# A nanobody against UPF0225 protein ThimaDRAFT_0760

The target is the bacterial UPF0225 protein ThimaDRAFT_0760.

Target sequence: MKLLDQCPCGAAAQYPACCGRYLDADLLADTAEALMRSRYVAYVRGRTDYLLRTWHPSTRPPMLDLEGSEPVRWLGLQVRRVEAGGADDRHGIVEFVARYKVGGRAHRLHETSRFAREEGRWFYVDAMV

Starting nanobody, numbered sequentially: QVQLQESGGGLVQAGGSLRLSCAASGGTDSIYMMGWFRQAPGKEREFVAASRWSSGTTYYADSVRGRFTISRDNAKNTVYLEMNSLKPEDTAVYYCAALTNPMLGGMSPHNVKFWGQGTQVTVSS

The predicted pose of the binder on its target:
């Protein structure tokens, strides 16, 4: 019997049946919210490969360094608002708050993120103001 | 909202040095990285240098590595760019930039939301 591995994205599901479907299997996120939650979990788990391949090419950084001398420790995610981004949409907006620690200090990240669907795949594009 | 104010630009002869400063105000507790971009006439804004706010880890564009040094003073919410061995091709408007989102991992013109007004650096031959 395996220990239960609760999904860090805040959904009431275990990781393998939640974001693990996207990070560890071939399932593609079908909504902007699902992609956003899976990308948060990818930050928690240091999955830079997943982050880069789900980043829209027009805004993708050439590399992503998550292992710096003072790594970010993620403490939780709350999705606040979803605008469009459904299974039949080509664009989506997800507003969220993520809490984290770096350098011994706690912080809140409050972001409204834009997503686009191209050739059947959702991508993170960038943050709105 | 983070607000950024650059200073220190000017005219200098090739081989010379300048020191740019950028003071941050408003919401500075949320700063994850600060850094510098530059834009020459007719060109796109390009990355120059950045520093992680907490650790001080530094990053440089290849074109400036070894000649420019970024540093920060957390108490003053200020970053500095010491530019040495300046070349005419360094002529540009230099923009201070800030990231408040650690998910971005690095700076690009598309990821940065907080910019200063820019300061002109002109390197004469």
């Amino acid at each position: 019997m395996k220990l239960l591995d609760q999904c860090p994205c805040g959904a009431a599901a275990q990781y393998p049946a939640c974001c693990g479907r996207y990070l560890d299997a071939d399932l593609l996120a079908d909504t902007a919210e699902a992609l956003m939650r899976s990308r948060y979990v990818a930050y928690v788990r240091g999955r830079t490969d997943y982050l880069l391949r789900t980043w829209h090419p027009s805004t993708r950084p050439p590399m992503l360094d998550l292992e710096g001398s003072e790594p970010v420790r993620w403490l939780g995610l709350q999705v606040r608002r979803v605008e469009a981004g459904g299974a039949d949409d080509r664009h989506g907006i997800v507003e969220f708050v993520a809490r984290y620690k770096v350098g011994g200090r706690a912080h809140r990240l409050h972001e409204t993120s834009r997503f686009a669907r191209e050739e059947g795949r959702w991508f993170y594009v960038d943050a709105m103001v | 909202q983070v607000q950024l104010q650059e200073s220190g630009g000017g005219l200098v002869q090739a081989g010379g040095s300048l020191r740019l400063s950028c003071a941050a105000s408003g919401g500075t507790d949320s700063i994850y990285m600060m850094g510098w971009f530059r834009q020459a006439p007719g060109k796109e804004r390009e990355f120059v240098a950045a520093s992680r706010w907490s650790s001080g880890t530094t990053y440089y564009a290849d074109s400036v590595r070894g000649r420019f040094t970024i540093s920060r003073d957390n108490a003053k919410n200020t970053v500095y760019l010491e530019m040495n061995s300046l070349k005419p091709e360094d002529t540009a408007v230099y923009y201070c930039a800030a990231l408040t989102n650690p998910m971005l991992g690095g700076m690009s013109p598309h990821n940065v939301k907080f910019w200063g007004q820019g300061t002109q650096v002109t390197v004469s031959s």

Every structure and every effect of a mutation described here is computed, not measured.

## CDR3 and the aromatic patch

Trial 1 makes P102E in the binder's CDR3, where Pro102 rests against the target's Trp74 and Tyr100. With this mutation, the binder is predicted to grip more loosely than the reference, the best design so far and for now the starting one. No reliable bound pose emerges. A charged side chain probably suits these aromatic neighbours poorly.

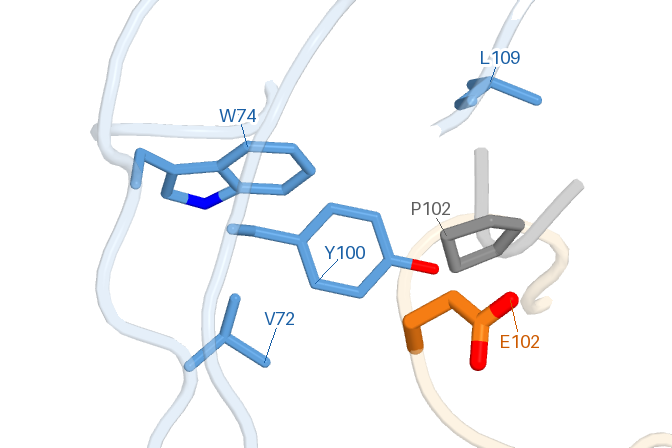
P102E near the target's Trp74 and Tyr100, with the old side chain gray, the new one orange and target residues blue. Here and below, any dashes link polar atoms that lie close in one sampled model; the text follows the consensus of the predictions, so the two can differ.

Trial 2 tries P102W, replacing the same proline beside the target's Trp74 and Tyr100. In terms of predicted binding, this is a step backward, again without a dependable pose. Since a hydrophobic replacement also loses, proline's compactness or its restraint of the backbone may matter.

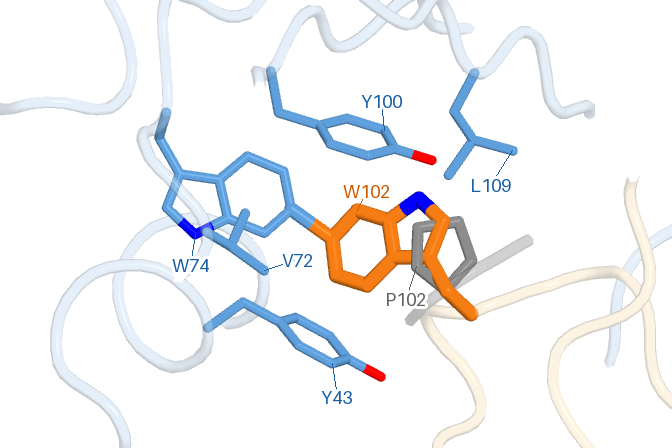
P102W among the target's Tyr43, Val72, Trp74, Tyr100 and Leu109.

Trial 3 combines Y32N, S54N and M103F. The binder's Tyr32 (CDR1) touches the target's Val72, and its Ser54 (CDR2) hydrogen-bonds to Glu70. Its Met103 nestles among the target's Tyr40, Tyr43, Trp74, Phe96 and Leu109, with a backbone hydrogen bond to Tyr43. The mutant's predicted binding is diminished. Its placement is uncertain, and no single mutation can be blamed.

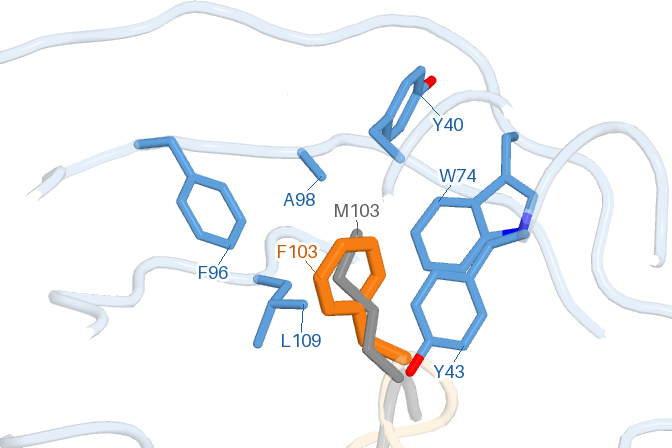
M103F among the target's Tyr40, Tyr43, Trp74, Phe96 and Leu109.

Trial 4 pairs M103F, in that same pocket, with D29S in CDR1, where the binder's Asp29 forms a salt bridge with the target's Arg105. Compared with the reference, the variant's computed binding is worse, and no trustworthy pose is found. A rigid ring may fit the pocket less well than flexible methionine, but removing the salt bridge could also explain the loss.

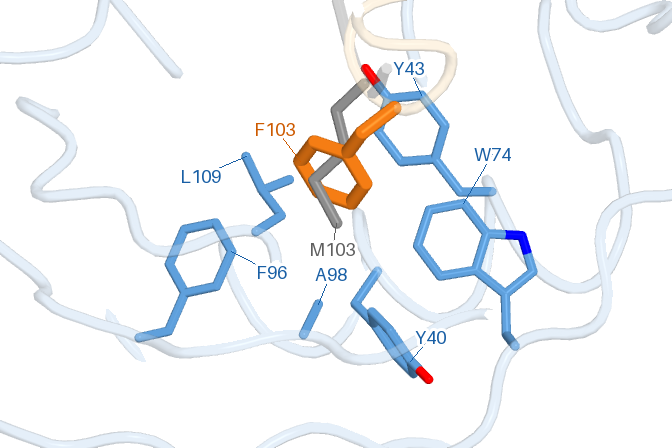
M103F in the target pocket lined by Tyr40, Tyr43, Trp74, Phe96 and Leu109.

## CDR3 and CDR2 along the target's loops

Trial 5 makes G106T in CDR3, where the binder's glycine has no lasting contact with the target. Once it is in the sequence, affinity is expected to be higher, and the variant becomes the reference. Thr106 only brushes the target's Met63, which explains little. A branched residue may instead steady the binder's loop.

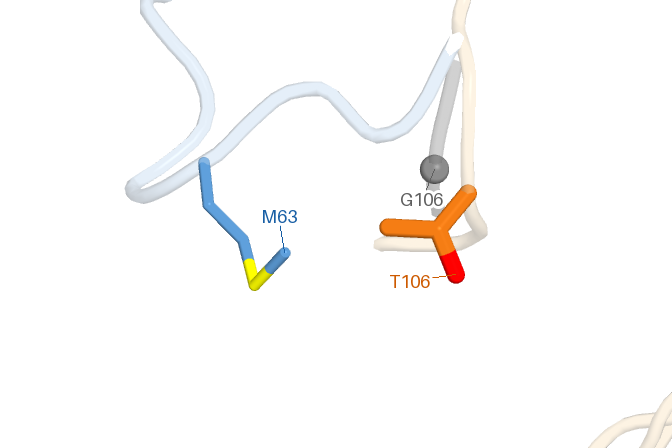
G106T beside the target's Met63.

Trial 6 combines S55G and L104Y. The binder's Ser55 lies against the target's Glu70, hydrogen-bonding through both backbone and side chain, while its Leu104 leans on the target's Trp55. With both mutations, the binder is predicted to hold on more tightly, so both are kept.

The binder's Tyr104 retains the Trp55 contact and adds a hydrogen bond to the target's Tyr124. In CDR2, Gly55 bonds through its backbone to the target's Ser69, while Arg52 and Thr57 gain bonds to the backbone of the target's Glu67 and Ser69, respectively. The larger ring or a resettled CDR2 could each contribute.

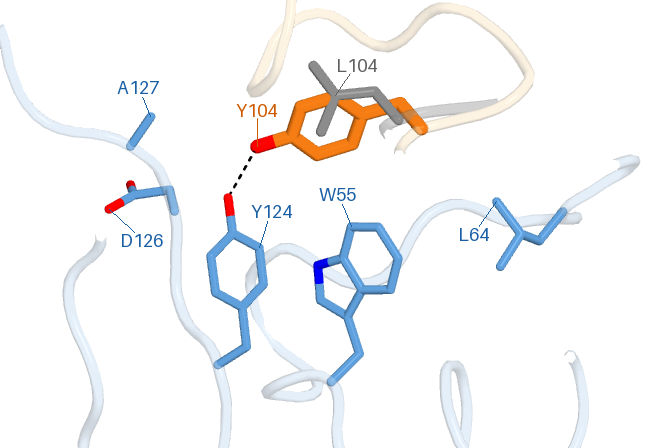
L104Y near the target's Trp55, Leu64 and Tyr124.

Trial 7 makes S108T at a CDR3 serine that has no persistent target contact. For predicted binding, this is neither a gain nor a loss, and the reference stays. Thr108 now sits against the target's Pro61, but so small an addition apparently counts for little.

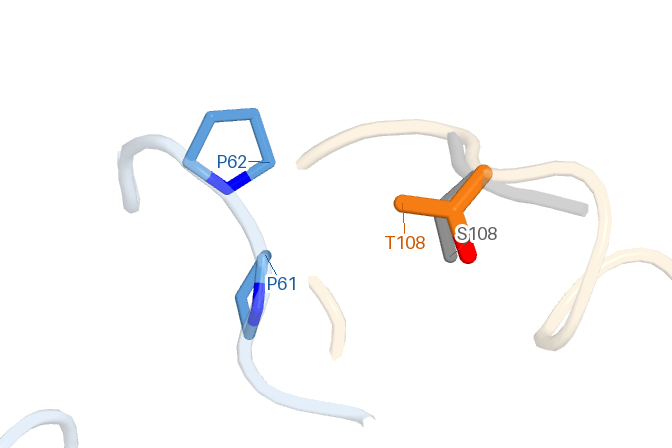
S108T beside the target's Pro61 and Pro62.

Trial 8 combines G55S and Y104A. The binder's Gly55 has its backbone bond to the target's Ser69, and its Tyr104 engages the target's Trp55 and Tyr124. Modelled binding is diminished in this mutant.

The binder's Ala104 only grazes the target's Trp55 and Pro61. The restored serine bonds to the target's Glu70 instead of Ser69, and the binder's Thr57 loses its Ser69 bond too. Lost ring packing is a plausible cause, though it cannot be separated from the CDR2 change.

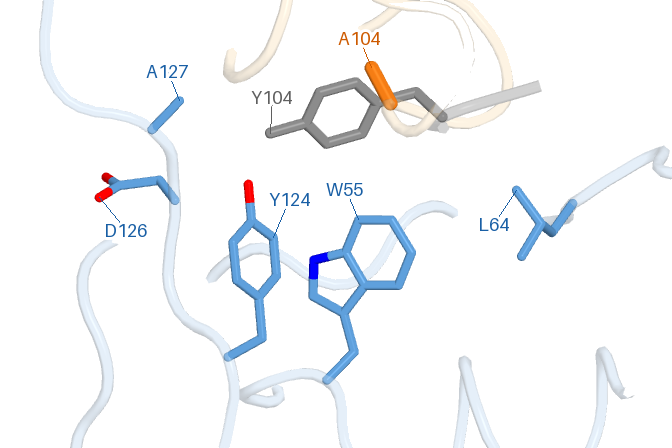
Y104A near the target's Trp55, Leu64 and Tyr124.

Trial 9 brings together G56S, S108T and P109E. The binder's Gly56 only skims the target's Ser69, and its Ser108 and Pro109 make no stable target contacts. The variant is predicted to bind better than the reference and replaces it, carrying all three mutations forward.

The binder's Ser56 hydrogen-bonds to the target's Ser69 through backbone and side chain, while Gly55 gives up its bond there. Thr108 lightly touches the target's Pro61 and Pro62, and Glu109 finds no steady partner. The new bonds are a tempting explanation, especially as S108T alone was neutral, but G56S is not tested by itself.

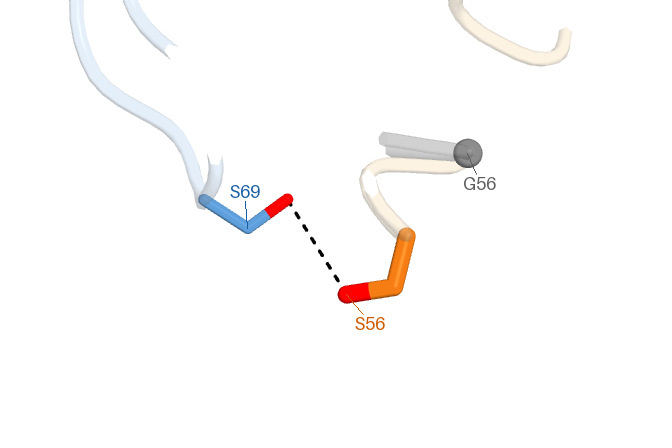
G56S beside the target's Ser69.

## The aromatic contacts of CDR3

Trial 10 makes Y104F, removing the hydroxyl from the binder tyrosine that lies against the target's Trp55 and hydrogen-bonds to Tyr124. With it, predicted affinity is essentially unchanged, and the reference keeps tyrosine. Phe104 contacts both Trp55 and Tyr124, suggesting that the ring matters more than the hydrogen bond.

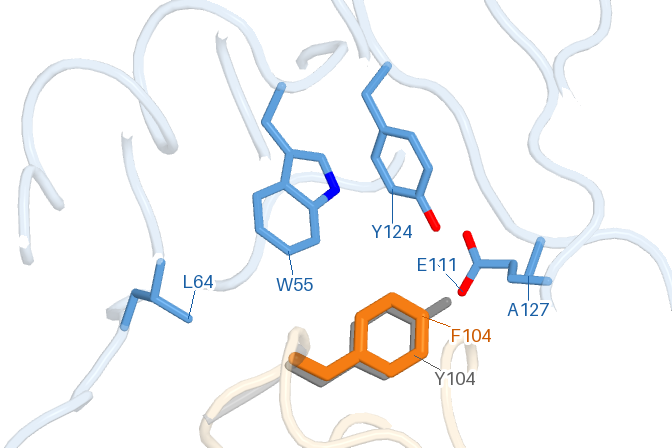
Y104F near the target's Trp55, Glu111 and Tyr124.

Trial 11 makes P102L, where the binder's proline now meets the target's Val72, Trp74 and Tyr100. The mutated binder is expected to grip far more loosely than the reference. Leu102 still reaches Trp74 and Tyr100 but loses Val72. The binder's Tyr32 also leaves Val72, and its Tyr59 stops resting against the target's Asp65.

Charged, aromatic and aliphatic replacements have now all lost here. All are larger and less constrained than proline, whose small ring probably both fits the site and shapes CDR3.

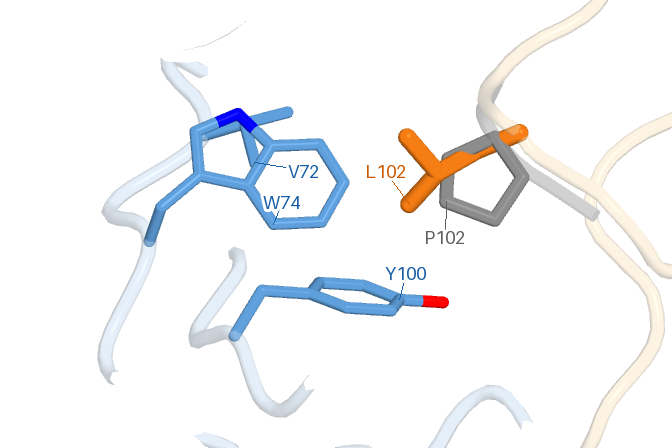
P102L against the target's Val72, Trp74 and Tyr100.

## Contacts around the target's Asp65

Trial 12 makes R52N in CDR2, where the binder's Arg52 hydrogen-bonds to the backbone of the target's Asp65 and Glu67. In predicted binding, this is a large step backward. The pose shifts, and Asn52 instead touches and bonds to the target's Glu70.

The binder's Ser56 and Thr57 lose their bonds to the target's Ser69. New contacts, including the binder's Tyr32 with the target's Val102 and its Ser56 with Glu70, apparently do not compensate. Asparagine probably lacks the reach and positive charge that suit this acidic loop.

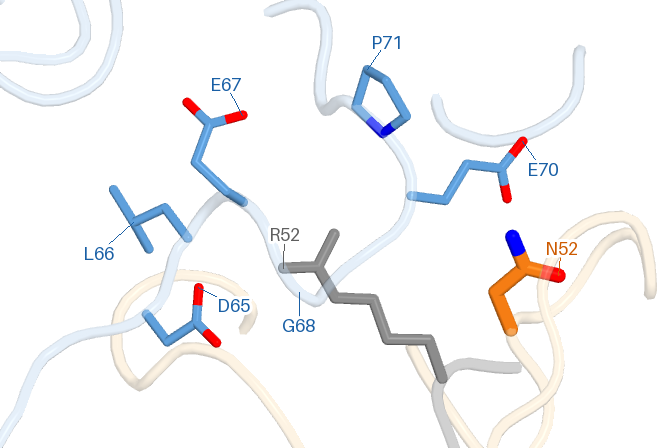
R52N beside the target's Asp65, Glu67 and Glu70.

Trial 13 combines Y32N, M103Y and G105A. The binder's Tyr32 touches the target's Val72, its Met103 fills the pocket at Tyr43, Trp74, Phe96 and Leu109, and its Gly105 lies just within reach of Leu64 and Asp65. The mutant's computed binding is greatly diminished, with no credible pose. Crowding at binder position 103 or 105 could be responsible, as could losing the Tyr32 ring.

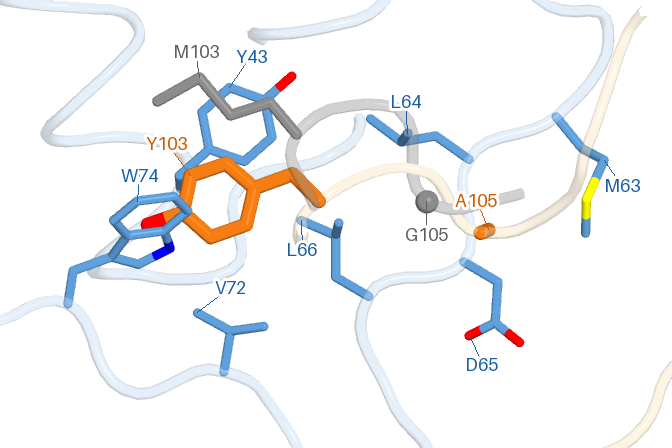
M103Y and G105A laid onto the earlier design's pose, near the target's Tyr43, Leu64, Asp65 and Trp74.

Trial 14 makes R52I, replacing the binder arginine that bonds to the backbone of the target's Asp65 and Glu67. Against the reference, the variant's predicted binding is worse. Ile52 makes only glancing contact with the target's Val102.

The binder's Ser54 and Ser56 gain bonds to the target's His107 and Glu70, respectively, but Ser56 loses Ser69 and Asp29 loses its salt bridge to the target's Arg105. Neither replacement preserves arginine's backbone bonds, which probably hold CDR2 in position.

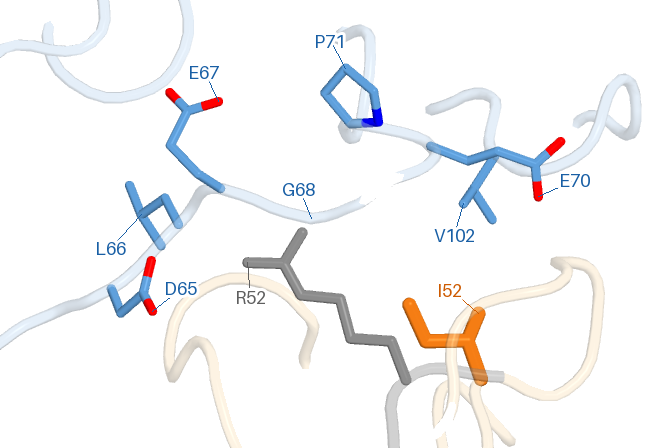
R52I near the target's Asp65, Glu67, Glu70 and Val102.

## The far end of CDR3

Trial 15 makes N111Y, where the binder's asparagine has no consistent target contact. Once it is in place, predicted affinity is higher, and the mutation is kept.

The binder's Tyr111 settles against the target's Trp55, Thr59 and Asp126, hydrogen-bonding to Trp55 and to the backbone of Thr59 and Val125. Elsewhere, the binder's Tyr104 gains a bond to the target's Glu111, and its Thr106 meets Asp65. Tyrosine likely suits this partly polar site by offering both a broad ring and a hydroxyl.

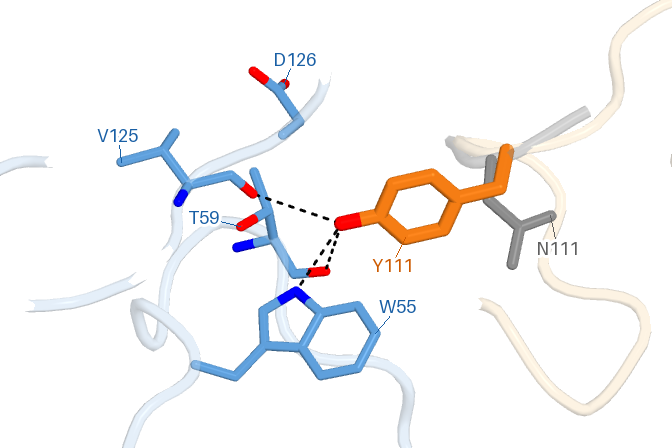
N111Y among the target's Trp55, Thr59, Val125 and Asp126.

## The interface as a whole

The best design carries S55G, G56S, L104Y, G106T, S108T, P109E and N111Y. It is predicted to bind far better than the starting design, with a confidently modelled interface.

Final sequence: QVQLQESGGGLVQAGGSLRLSCAASGGTDSIYMMGWFRQAPGKEREFVAASRWSGSTTYYADSVRGRFTISRDNAKNTVYLEMNSLKPEDTAVYYCAALTNPMYGTMTEHYVKFWGQGTQVTVSS

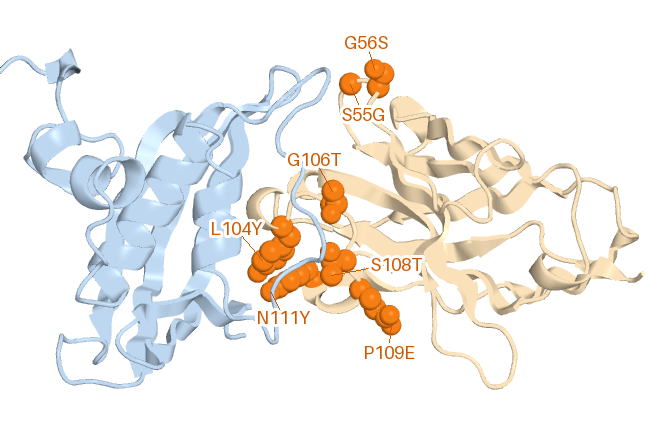
The final complex, with the target pale blue, the binder pale orange and the side chains that differ from the start as orange spheres.

The predictions favor a compact hydrophobic anchor in the binder's CDR3: Pro102 against the target's Val72, Trp74 and Tyr100, and Met103 among Tyr43, Trp74, Phe96 and Leu109. Around the target's Trp55, they favor aromatic binder side chains, with tyrosine or phenylalanine at 104 and tyrosine at 111. Threonine is preferred to glycine at binder position 106.

Along the target's loop from Asp65 to Glu70, they favor hydrogen bonding, led by the binder's long, positive Arg52. Its Ser54, Ser56, Thr57 and Tyr59 add further bonds, though their separate worth is untested.

The predictions argue against enlarging the binder's Pro102 or giving it a shorter, uncharged residue at 52. With less certainty, because these mutations came only in combinations, they also discourage an aromatic ring at binder position 103, alanine at 104, and giving up Asp29 or Tyr32.